# Mutating an antibody Fv against thioredoxin

Target, thioredoxin from Thermodesulfobacteriota: MLRSGSTATVVELDDRKFDQVVGHSSLPVLVDFYSPTCGPCRMMAPVIENLARAYAGRAVIAKLDTSRHQMTAARFQIRGVPTLLFFKNNKLVDQVVGAVPQPEIEQRLNVLLS

Starting antibody Fv: VH: QVQLQESGPGLVKPSETLSLTCTVSGGSITARNVFWGWIRQPPGKGLEWIGSILNGELKSYNPSLKSRVTISVDTSKNQFSLKMNSMTAADTAVYYCARSREEEEGPGGEKEPVNFDYWGQGTLVTVSS VL: QSALTQPPSVSGAPGQRVAISCTGSSANIGARNYVHWYQQLPRTAPKLLIYGNNKRPSGVPDRFSGSQSGTSASLVITGLQPEDEADYFCQSSGGSGFYLVFGTGTKVTVL

Co-folded model of the target and the binder:
């Protein structure tokens, strides 16, 4: 079992696990809302993997397939993919809509580490 | 109307580097959720995807060509370029640059993955030996 | 990744129906990846003909239709016309990650 925020791998979420991972994390959580057939999402996948390695122990890097887990996508009013949601202390604190370069994501994560 | 035009040498010697540029007009190379790609076609043969760039920065390459291909962007000239090292006769082809449709997606819906609806005229590159 | 397989040629008389198959695998078309189709007239660049399996861009006649099932896709031309004589290519995405794959191409001959 992977511990939230303690691994170098991306945590795959579903409608059932979302609140447990995001709500129980003492670390900031980044969630990549994606679809497996989305071209921009596919280009972002290596970036998300890199972030999981770079932020192991400092942030939880997770993803959720919106084509399979529509309740969580609806709850956060996800209008398109990819969408990155940033959580701290079980609160949504930042959002990026669309694919962006890794440094832009890191800048936002780093703000949450302080 | 978005228009694309390839430019570069039509003749390359074996082992040398091909350098092609695609000049884009009627739209921005950094347009959100738009892929810009290079595709080639050997004479009388099919199409082969070389690589693509998204949002002017995120890149992906055909694994069979990745070791010798670089795609770059010059946003000030609204251009993207292809460099391909170690050219051989097998690389003789018409080279096209292309732009995708903007991706449309609902939050839980299926995407219509990358398709290319704007193409340059193509430029023939011959590798002479 | 291998190219998607298409018949090398098909032919039909004016007014007839022709179909072009595009055969892939579980790693591409069978992995829920959409199929797109391009028409390439002699000495011209390819033109997008069908996208998202079955959608037509503006300006493409409704005699062109596409479908997808399992690991394969099909382009159908009804009411075949002389100007439909061209090469036709399917295109999809490969398995995981970002990778685009074209079909081997089909020449349509109008008799």
């Amino acid at each position: 079992m992977l511990r939230s925020g303690s691994t170098a791998t991306v945590v795959e979420l579903d409608d059932r696990k979302f609140d447990q991972v995001v709500g129980h994390s003492s670390l900031p959580v980044l969630v990549d809302f994606y679809s497996p057939t989305c071209g921009p999402c596919r280009m972002m996948a290596p970036v998300i993997e890199n972030l999981a390695r770079a932020y192991a122990g400092r942030a939880v890097i997770a993803k959720l397939d919106t084509s399979r887990h529509q309740m969580t996508a609806a709850r956060f009013q996800i209008r398109g993919v990819p969408t990155l949601l940033f959580f701290k202390n079980n609160k949504l604190v930042d959002q990026v809509v669309g694919a962006v370069p890794q440094p832009e994501i890191e800048q936002r994560l780093n703000v949450l580490l302080s | 109307q978005v228009q694309l035009q390839e430019s570069g040498p039509g003749l390359v010697k074996p082992s040398e580097t091909l350098s092609l540029t695609c000049t884009v007009s009627g739209g921005s190379i950094t347009a959100r959720n738009v892929f810009w790609g290079w595709i080639r076609q050997p004479p009388g043969k099919g199409l082969e995807w070389i690589g693509s760039i998204l949002n002017g920065e995120l890149k992906s390459y055909n694994p069979s060509l990745k070791s010798r291909v670089t795609i770059s962007v010059d946003t000030s000239k609204n251009q993207f370029s292809l460099k391909m090292n170690s050219m051989t006769a097998a690389d003789t082809a018409v080279y096209y640059c292309a732009r995708s449709r903007e991706e449309e997606e609902g939050p839980g819906g299926e995407k219509e993955p990358v398709n290319f609806d704007y193409w340059g005229q193509g430029t023939l590159v011959t590798v002479s030996s | 990744q291998s190219a998607l397989t298409q018949p090398p040629s098909v032919s039909g008389a004016p007014g007839q129906r022709v179909a072009i198959s595009c055969t892939g695998s579980s790693a591409n078309i069978g992995a829920r990846n959409y199929v797109h189709w391009y028409q390439q007239l002699p000495r011209t660049a390819p033109k997008l003909l069908i996208y998202g399996n079955n959608k037509r861009p503006s300006g493409v006649p409704d005699r062109f239709s596409g479908s997808q099932s399992g690991t394969s896709a099909s382009l159908v031309i009804t009411g075949l016309q002389p100007e439909d004589e061209a090469d036709y290519f399917c295109q999809s995405s490969g398995g995981s990650g970002f990778y685009l794959v074209f079909g081997t191409g089909t020449k349509v001959t109008v008799l």

Binder residues are marked HC (heavy chain) or LC (light chain) and numbered sequentially along each chain. Every structure and every effect on binding described here was computed rather than measured.

The site on the target included a helix carrying Gly39, Pro40, Arg42 and Met43, along with loops around Thr37, Thr66, Arg79 and Ala99. In the starting model, HC Phe35, HC Leu54, HC Leu58 and LC Phe98 gathered around target Met43. The light chain hydrogen-bonded to target Arg42, and CDR-H3 reached target Thr66 and Arg79.

Each mutant was made from, and compared with, the best design so far, called the reference. Initially this was the starting Fv.

## 1. LC Gly94 to Ser

Changing LC Gly94 to Ser in CDR-L3 was predicted to be very harmful. The glycine had only grazed target Arg42, yet the mutant could not be placed reliably on the target. So slight a contact does not explain the loss; the loop may have needed glycine's small size or backbone freedom.

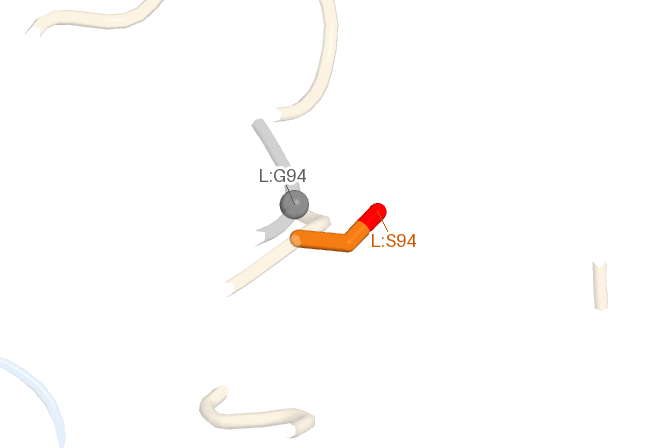
LC Gly94 to Ser, with the old residue gray and the new one orange; target residues, blue in close-ups, are too distant to appear here. In every panel, a dashed line is a polar contact in that particular model; the text goes by what most predictions agree on, which may be fewer bonds.

## 2. HC Lys59 to Pro

The prediction for HC Lys59 to Pro, in CDR-H2, was strongly harmful. Lysine had brushed target Met43, and with proline no dependable binding arrangement emerged. Proline restricts the backbone and removes its amide hydrogen, which could have disturbed neighbouring HC Leu58 and HC Ser60, both resting on that methionine.

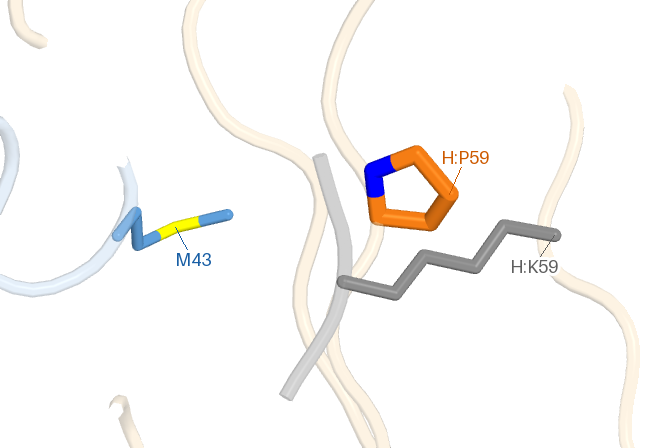
HC Lys59 to Pro beside target Met43.

## 3. HC Phe35 to Trp, HC Ser52 to Asn, LC Ser93 to Arg

Together, HC Phe35 to Trp, HC Ser52 to Asn and LC Ser93 to Arg were predicted to be very harmful. The CDR-H1 phenylalanine had covered target Gly39, Pro40 and Met43, while the serines lightly touched target Met43 and Arg42, respectively. The mutant's placement was uncertain. Every replacement was larger, so crowding is plausible, but no single mutation can be blamed.

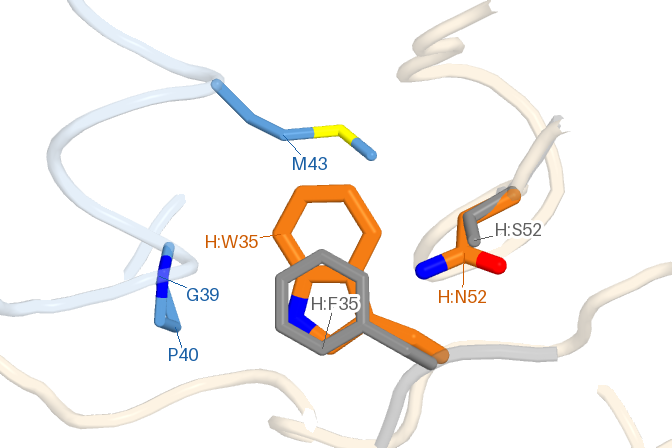
HC Phe35 to Trp and HC Ser52 to Asn, laid onto the reference pose, with target Gly39, Pro40 and Met43.

## 4. HC Glu57 to Ile

HC Glu57 to Ile came out as severely harmful in the prediction. This CDR-H2 glutamate had rested against target Pro101, and isoleucine left no trustworthy model of the complex. A hydrophobic residue might seem a natural partner for proline, but branching near the backbone or losing the charge may have outweighed that appeal.

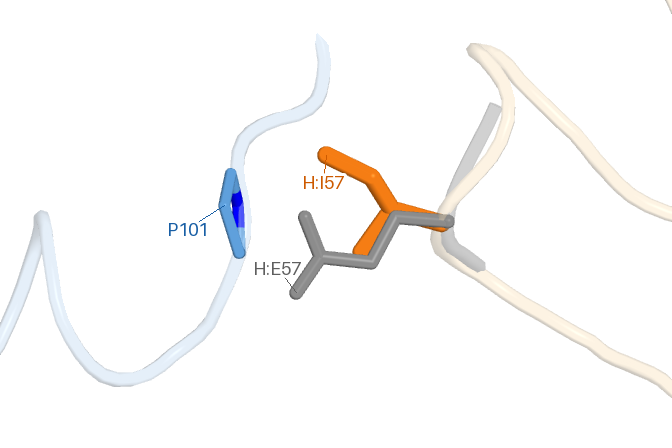
HC Glu57 to Ile next to target Pro101.

## 5. HC Pro113 to Gly

In CDR-H3, HC Pro113 to Gly was predicted to be helpful, and this mutant became the reference. Both residues only skimmed target Thr37. Elsewhere, HC Leu58 gained packing against target Ala99, while LC Gly97 lost its backbone hydrogen bond to target Arg42. The local contacts do not explain the gain, though a more flexible loop may have let the Fv settle better.

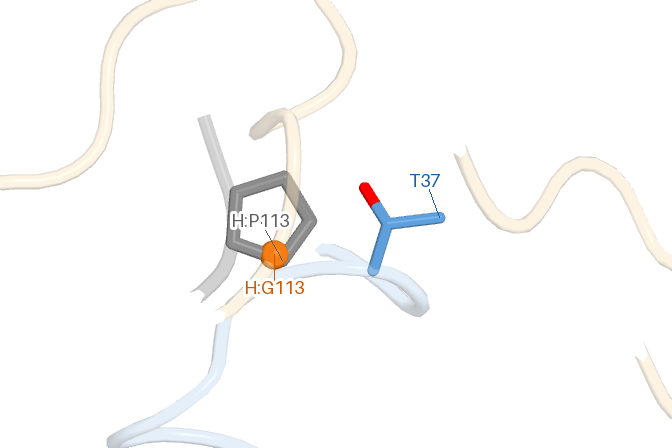
HC Pro113 to Gly near target Thr37.

## 6. HC Ser60 to Gln

Mutating HC Ser60 to Gln in CDR-H2 was predicted to be harmful. In the reference, serine scarcely reached target Met43, whereas glutamine packed against it. More contact was not enough, perhaps because pressing a polar amide against a hydrophobic side chain costs it favourable interactions with water.

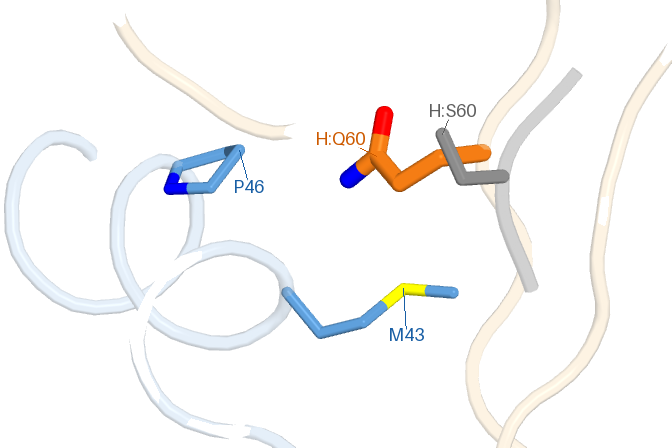
HC Ser60 to Gln with target Met43 and Pro46.

## 7. HC Phe35 to His

A strongly harmful effect was predicted for HC Phe35 to His. Phenylalanine had lain over target Gly39, Pro40 and Met43, and the mutant found no convincing position. Histidine is also aromatic, but smaller and more polar, suggesting that this patch preferred a nonpolar partner.

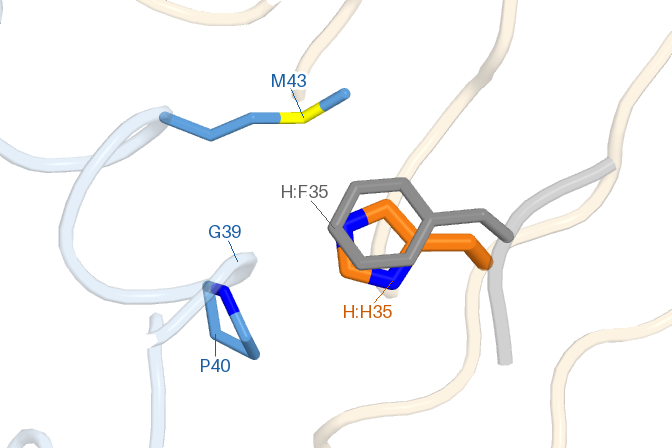
HC Phe35 to His facing target Gly39, Pro40 and Met43.

## 8. HC Val34 to Tyr, LC Arg32 to Glu, LC Gly97 to Tyr

The combination of HC Val34 to Tyr, LC Arg32 to Glu and LC Gly97 to Tyr was predicted to be very harmful. HC position 34 had no lasting target contact in either form. LC Arg32, in CDR-L1, had brushed the target loops around Pro36 and Arg68; glutamate packed against Pro36 and made a backbone hydrogen bond to target Arg42. LC Tyr97 lay against target Ala45, Pro46 and Glu49, hydrogen-bonding to the last.

However, the Fv shifted, and HC Lys111 lost its backbone hydrogen bond to target Thr37 and its packing against target Cys38. This mutant alone could not reveal which mutation was responsible.

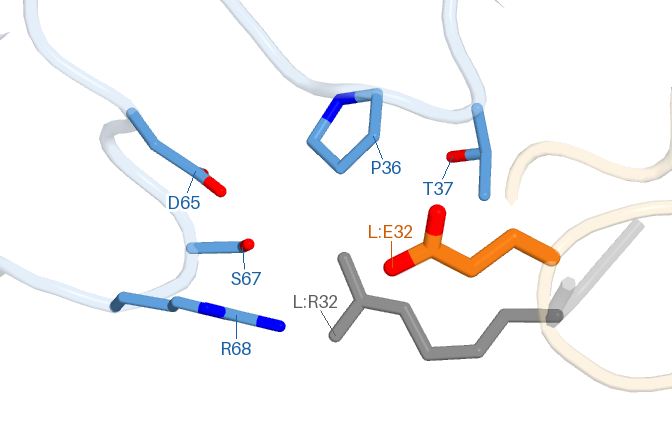
LC Arg32 to Glu among target Pro36, Thr37, Asp65, Ser67 and Arg68.

## 9. HC Glu110 to Trp

HC Glu110 to Trp, in CDR-H3, was predicted to be highly harmful. Glutamate had made glancing contact with target Ser35, Thr37 and Ser67. Tryptophan packed against target Cys38 and Pro40, but the Fv moved and the backbone hydrogen bond from HC Lys111 to target Thr37 disappeared. Accommodating the bulky ring may have compromised the wider fit.

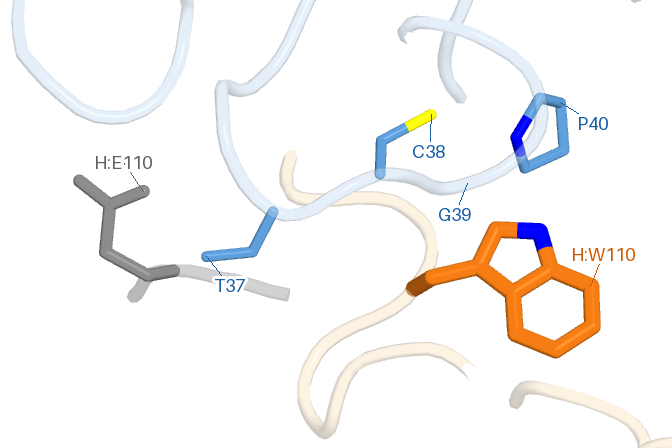
HC Glu110 to Trp, with the old binder laid onto the new pose, beside target Thr37, Cys38, Gly39 and Pro40.

## 10. HC Leu54 to Thr

Shortening HC Leu54 to Thr in CDR-H2 had a very harmful predicted effect. Leucine had nestled against target Pro40 and Met43, and the mutant gave no reliable complex. The shorter, more polar threonine probably could not cover this hydrophobic surface.

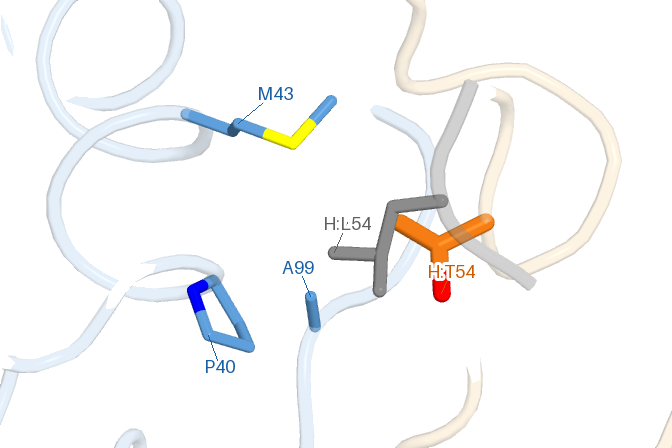
HC Leu54 to Thr with target Pro40, Met43 and Ala99.

## 11. LC Ser96 to Lys

LC Ser96 to Lys was predicted to be helpful and joined HC Gly113 in the reference. Neither residue at this CDR-L3 position held a persistent target contact, so the contacts leave the gain unexplained. Longer-range attraction to an acidic residue such as target Glu49 is one possibility.

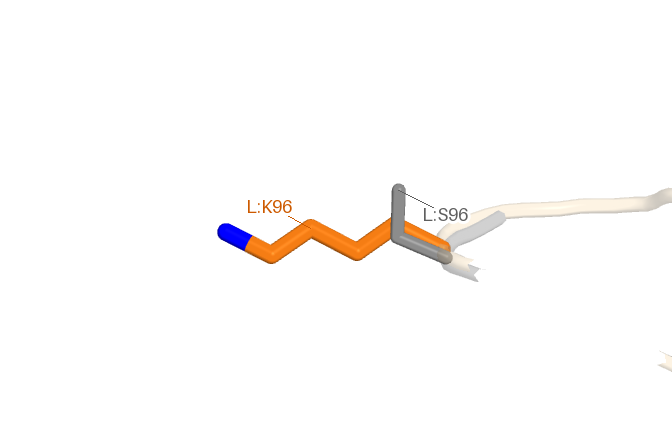
LC Ser96 to Lys, with no target residue near enough to draw.

## 12. HC Phe35 to Leu, HC Leu58 to Phe, LC Gly97 to Ala

Made together, HC Phe35 to Leu, HC Leu58 to Phe and LC Gly97 to Ala were predicted to be harmful. HC Leu35 kept target Pro40 and Met43 but lost Gly39. HC Phe58 retained leucine's packing against target Met43, Met44, Ala99 and Val100, adding Val47 and Pro101. LC Ala97, like glycine, only grazed target Arg42.

Elsewhere, HC Arg32 gained packing and a salt bridge to target Glu104, while HC Glu103 lost its hydrogen bond to the backbone of target Gly39. Poorer coverage of that end of the helix may have outweighed the gains, although the mutations were not separated.

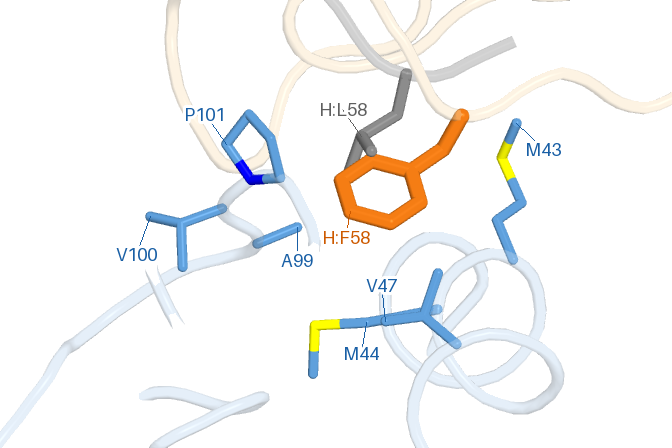
HC Leu58 to Phe among target Met43, Met44, Val47, Ala99, Val100 and Pro101.

## 13. LC Arg32 to Glu

On its own, LC Arg32 to Glu was predicted to be harmful. Arginine had sat near the like charge of target Arg68. Glutamate removed that repulsion, packed against target Pro36 and made a backbone hydrogen bond to target Arg42. These apparent gains do not account for the result. HC Glu103 again lost its bond to target Gly39, though that need not have been the cause.

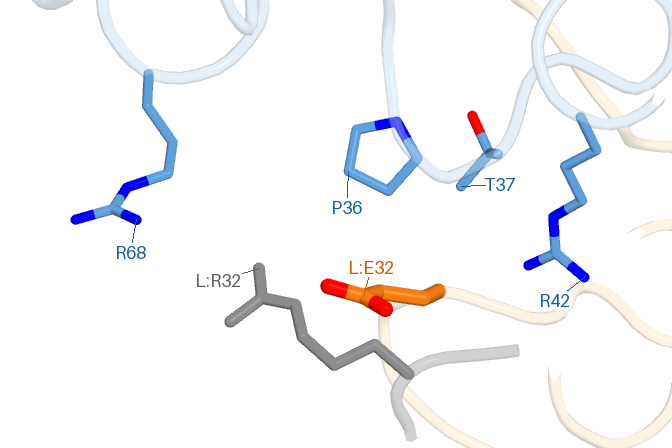
LC Arg32 to Glu with target Pro36, Thr37, Arg42 and Arg68.

## 14. HC Arg32 to Tyr, HC Lys59 to Phe, LC Gly95 to Tyr

For HC Arg32 to Tyr, HC Lys59 to Phe and LC Gly95 to Tyr, the joint prediction was very harmful. The Fv adopted a different pose. HC position 32 moved from near target Gly98 to the edge of target Arg42, while LC position 95 left that arginine for target Pro101. HC Phe59 packed against target Pro40, Met43 and Ala99, bonding backbone to backbone with the last, where lysine had only brushed Met43. The new contacts thus belonged to a rearranged, apparently poorer interface.

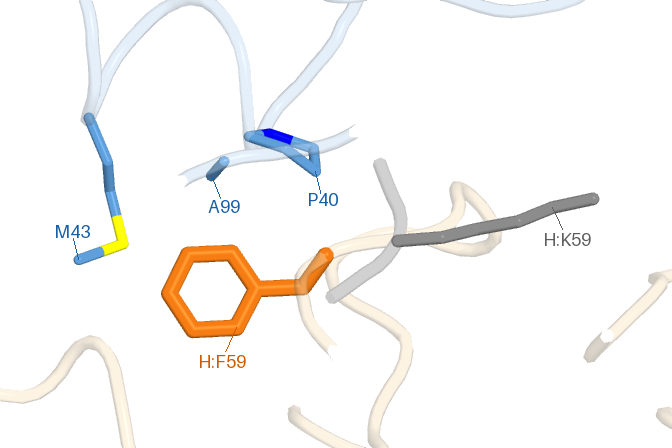
HC Lys59 to Phe, with the old binder laid onto the new pose, near target Pro40, Met43 and Ala99.

## 15. HC Glu110 to Gly, LC Arg32 to Thr, LC Gly97 to Asp

The mutant carrying HC Glu110 to Gly, LC Arg32 to Thr and LC Gly97 to Asp was predicted to be harmful. Glycine gave up glutamate's hydrogen bond to target Ser67. Threonine engaged target Pro36 and Arg42 as LC Glu32 had, and aspartate found no steady partner.

The Fv shifted, gaining a backbone hydrogen bond between HC Gly106 and target Arg79 and some new packing. However, HC Lys111 no longer packed against target Cys38, and HC Glu103 and LC Phe98 lost their hold on target Gly39. The cost cannot be assigned to one mutation.

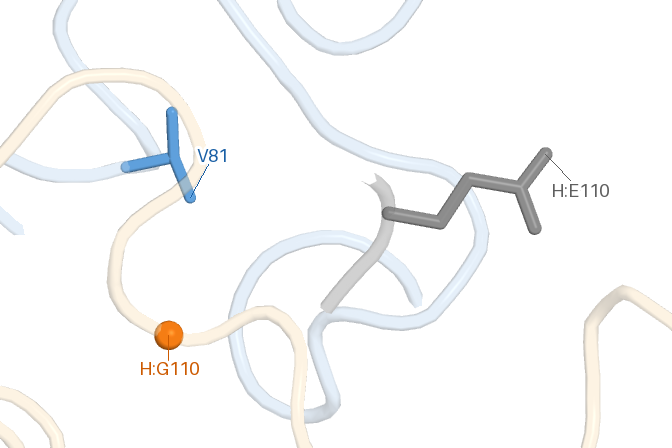
HC Glu110 to Gly, with the old binder laid onto the new pose, near target Val81.

## 16. HC Glu102 to Asn, HC Lys111 to Gly, LC Gly97 to Tyr

Combining HC Glu102 to Asn, HC Lys111 to Gly and LC Gly97 to Tyr was predicted to be helpful, and all were kept. HC position 102 had no stable target contact before or after. LC Tyr97 replaced a faint touch on target Arg42 with packing against target Ala45, Pro46 and Glu49, plus a hydrogen bond to Glu49.

HC Gly111 surrendered lysine's contacts with target Thr37, Cys38 and Val81. As the Fv shifted, HC Glu105 packed against target Cys38 and Pro40 and paired its backbone with that of target Val81. Removing the lysine may have made room for this arrangement.

The same tyrosine contacts had appeared in mutant 8, so they did not guarantee improvement. Likewise, the bond from HC Glu103 to target Gly39 vanished here too, so it was not essential.

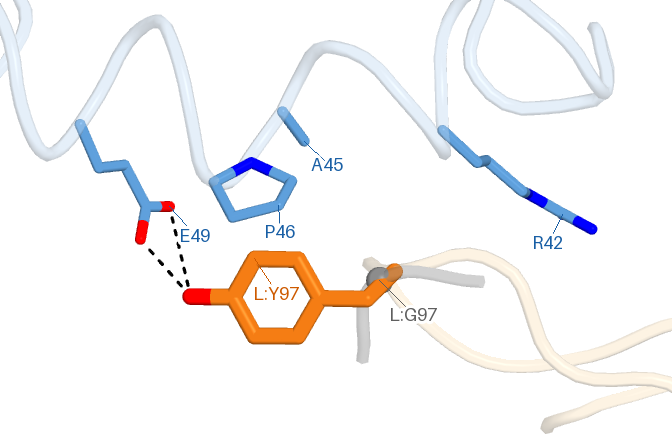
LC Gly97 to Tyr alongside target Arg42, Ala45, Pro46 and Glu49.

## The final design and what the target wants

The best design overall was mutant 16: VH: QVQLQESGPGLVKPSETLSLTCTVSGGSITARNVFWGWIRQPPGKGLEWIGSILNGELKSYNPSLKSRVTISVDTSKNQFSLKMNSMTAADTAVYYCARSRNEEEGPGGEGEGVNFDYWGQGTLVTVSS VL: QSALTQPPSVSGAPGQRVAISCTGSSANIGARNYVHWYQQLPRTAPKLLIYGNNKRPSGVPDRFSGSQSGTSASLVITGLQPEDEADYFCQSSGGKYFYLVFGTGTKVTVL

It carried HC Glu102 to Asn, HC Lys111 to Gly, HC Pro113 to Gly, LC Ser96 to Lys and LC Gly97 to Tyr. Its predicted binding was far better than that of the starting Fv, and its interface was modelled with confidence.

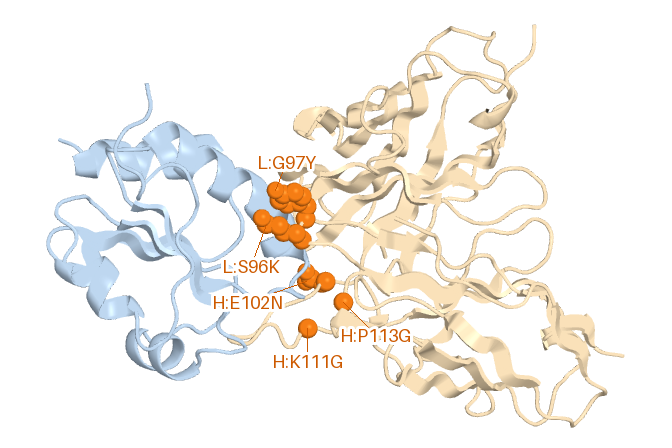
The final complex, with the target pale blue, the binder pale orange and side chains that differ from the start as orange spheres.

The predictions favoured a nonpolar cover over target Gly39, Pro40 and Met43, supplied by phenylalanines at HC 35 and LC 98 and leucines at HC 54 and HC 58. At its rim, they preferred a small serine at HC 60 and glutamate at HC 57, against target Pro101. Target Arg42 took hydrogen bonds from LC Asn33 and the backbone of LC Gly95. Farther along the helix, target Glu49 paired with LC Tyr97 and, in the final model, formed a salt bridge with LC Lys96.

Against the target's loops, the predictions favoured a glycine-rich CDR-H3 that used its backbone: HC Glu105 through HC Gly108 hydrogen-bonded to target Val81, Thr66 and Ser35.

They argued against polar replacements in the hydrophobic cover, proline at HC 59, serine at LC 94, tryptophan at HC 110 and charge reversal at LC 32. Several poorer mutants gained contacts, so a new contact is best judged by what happens to the rest of the interface.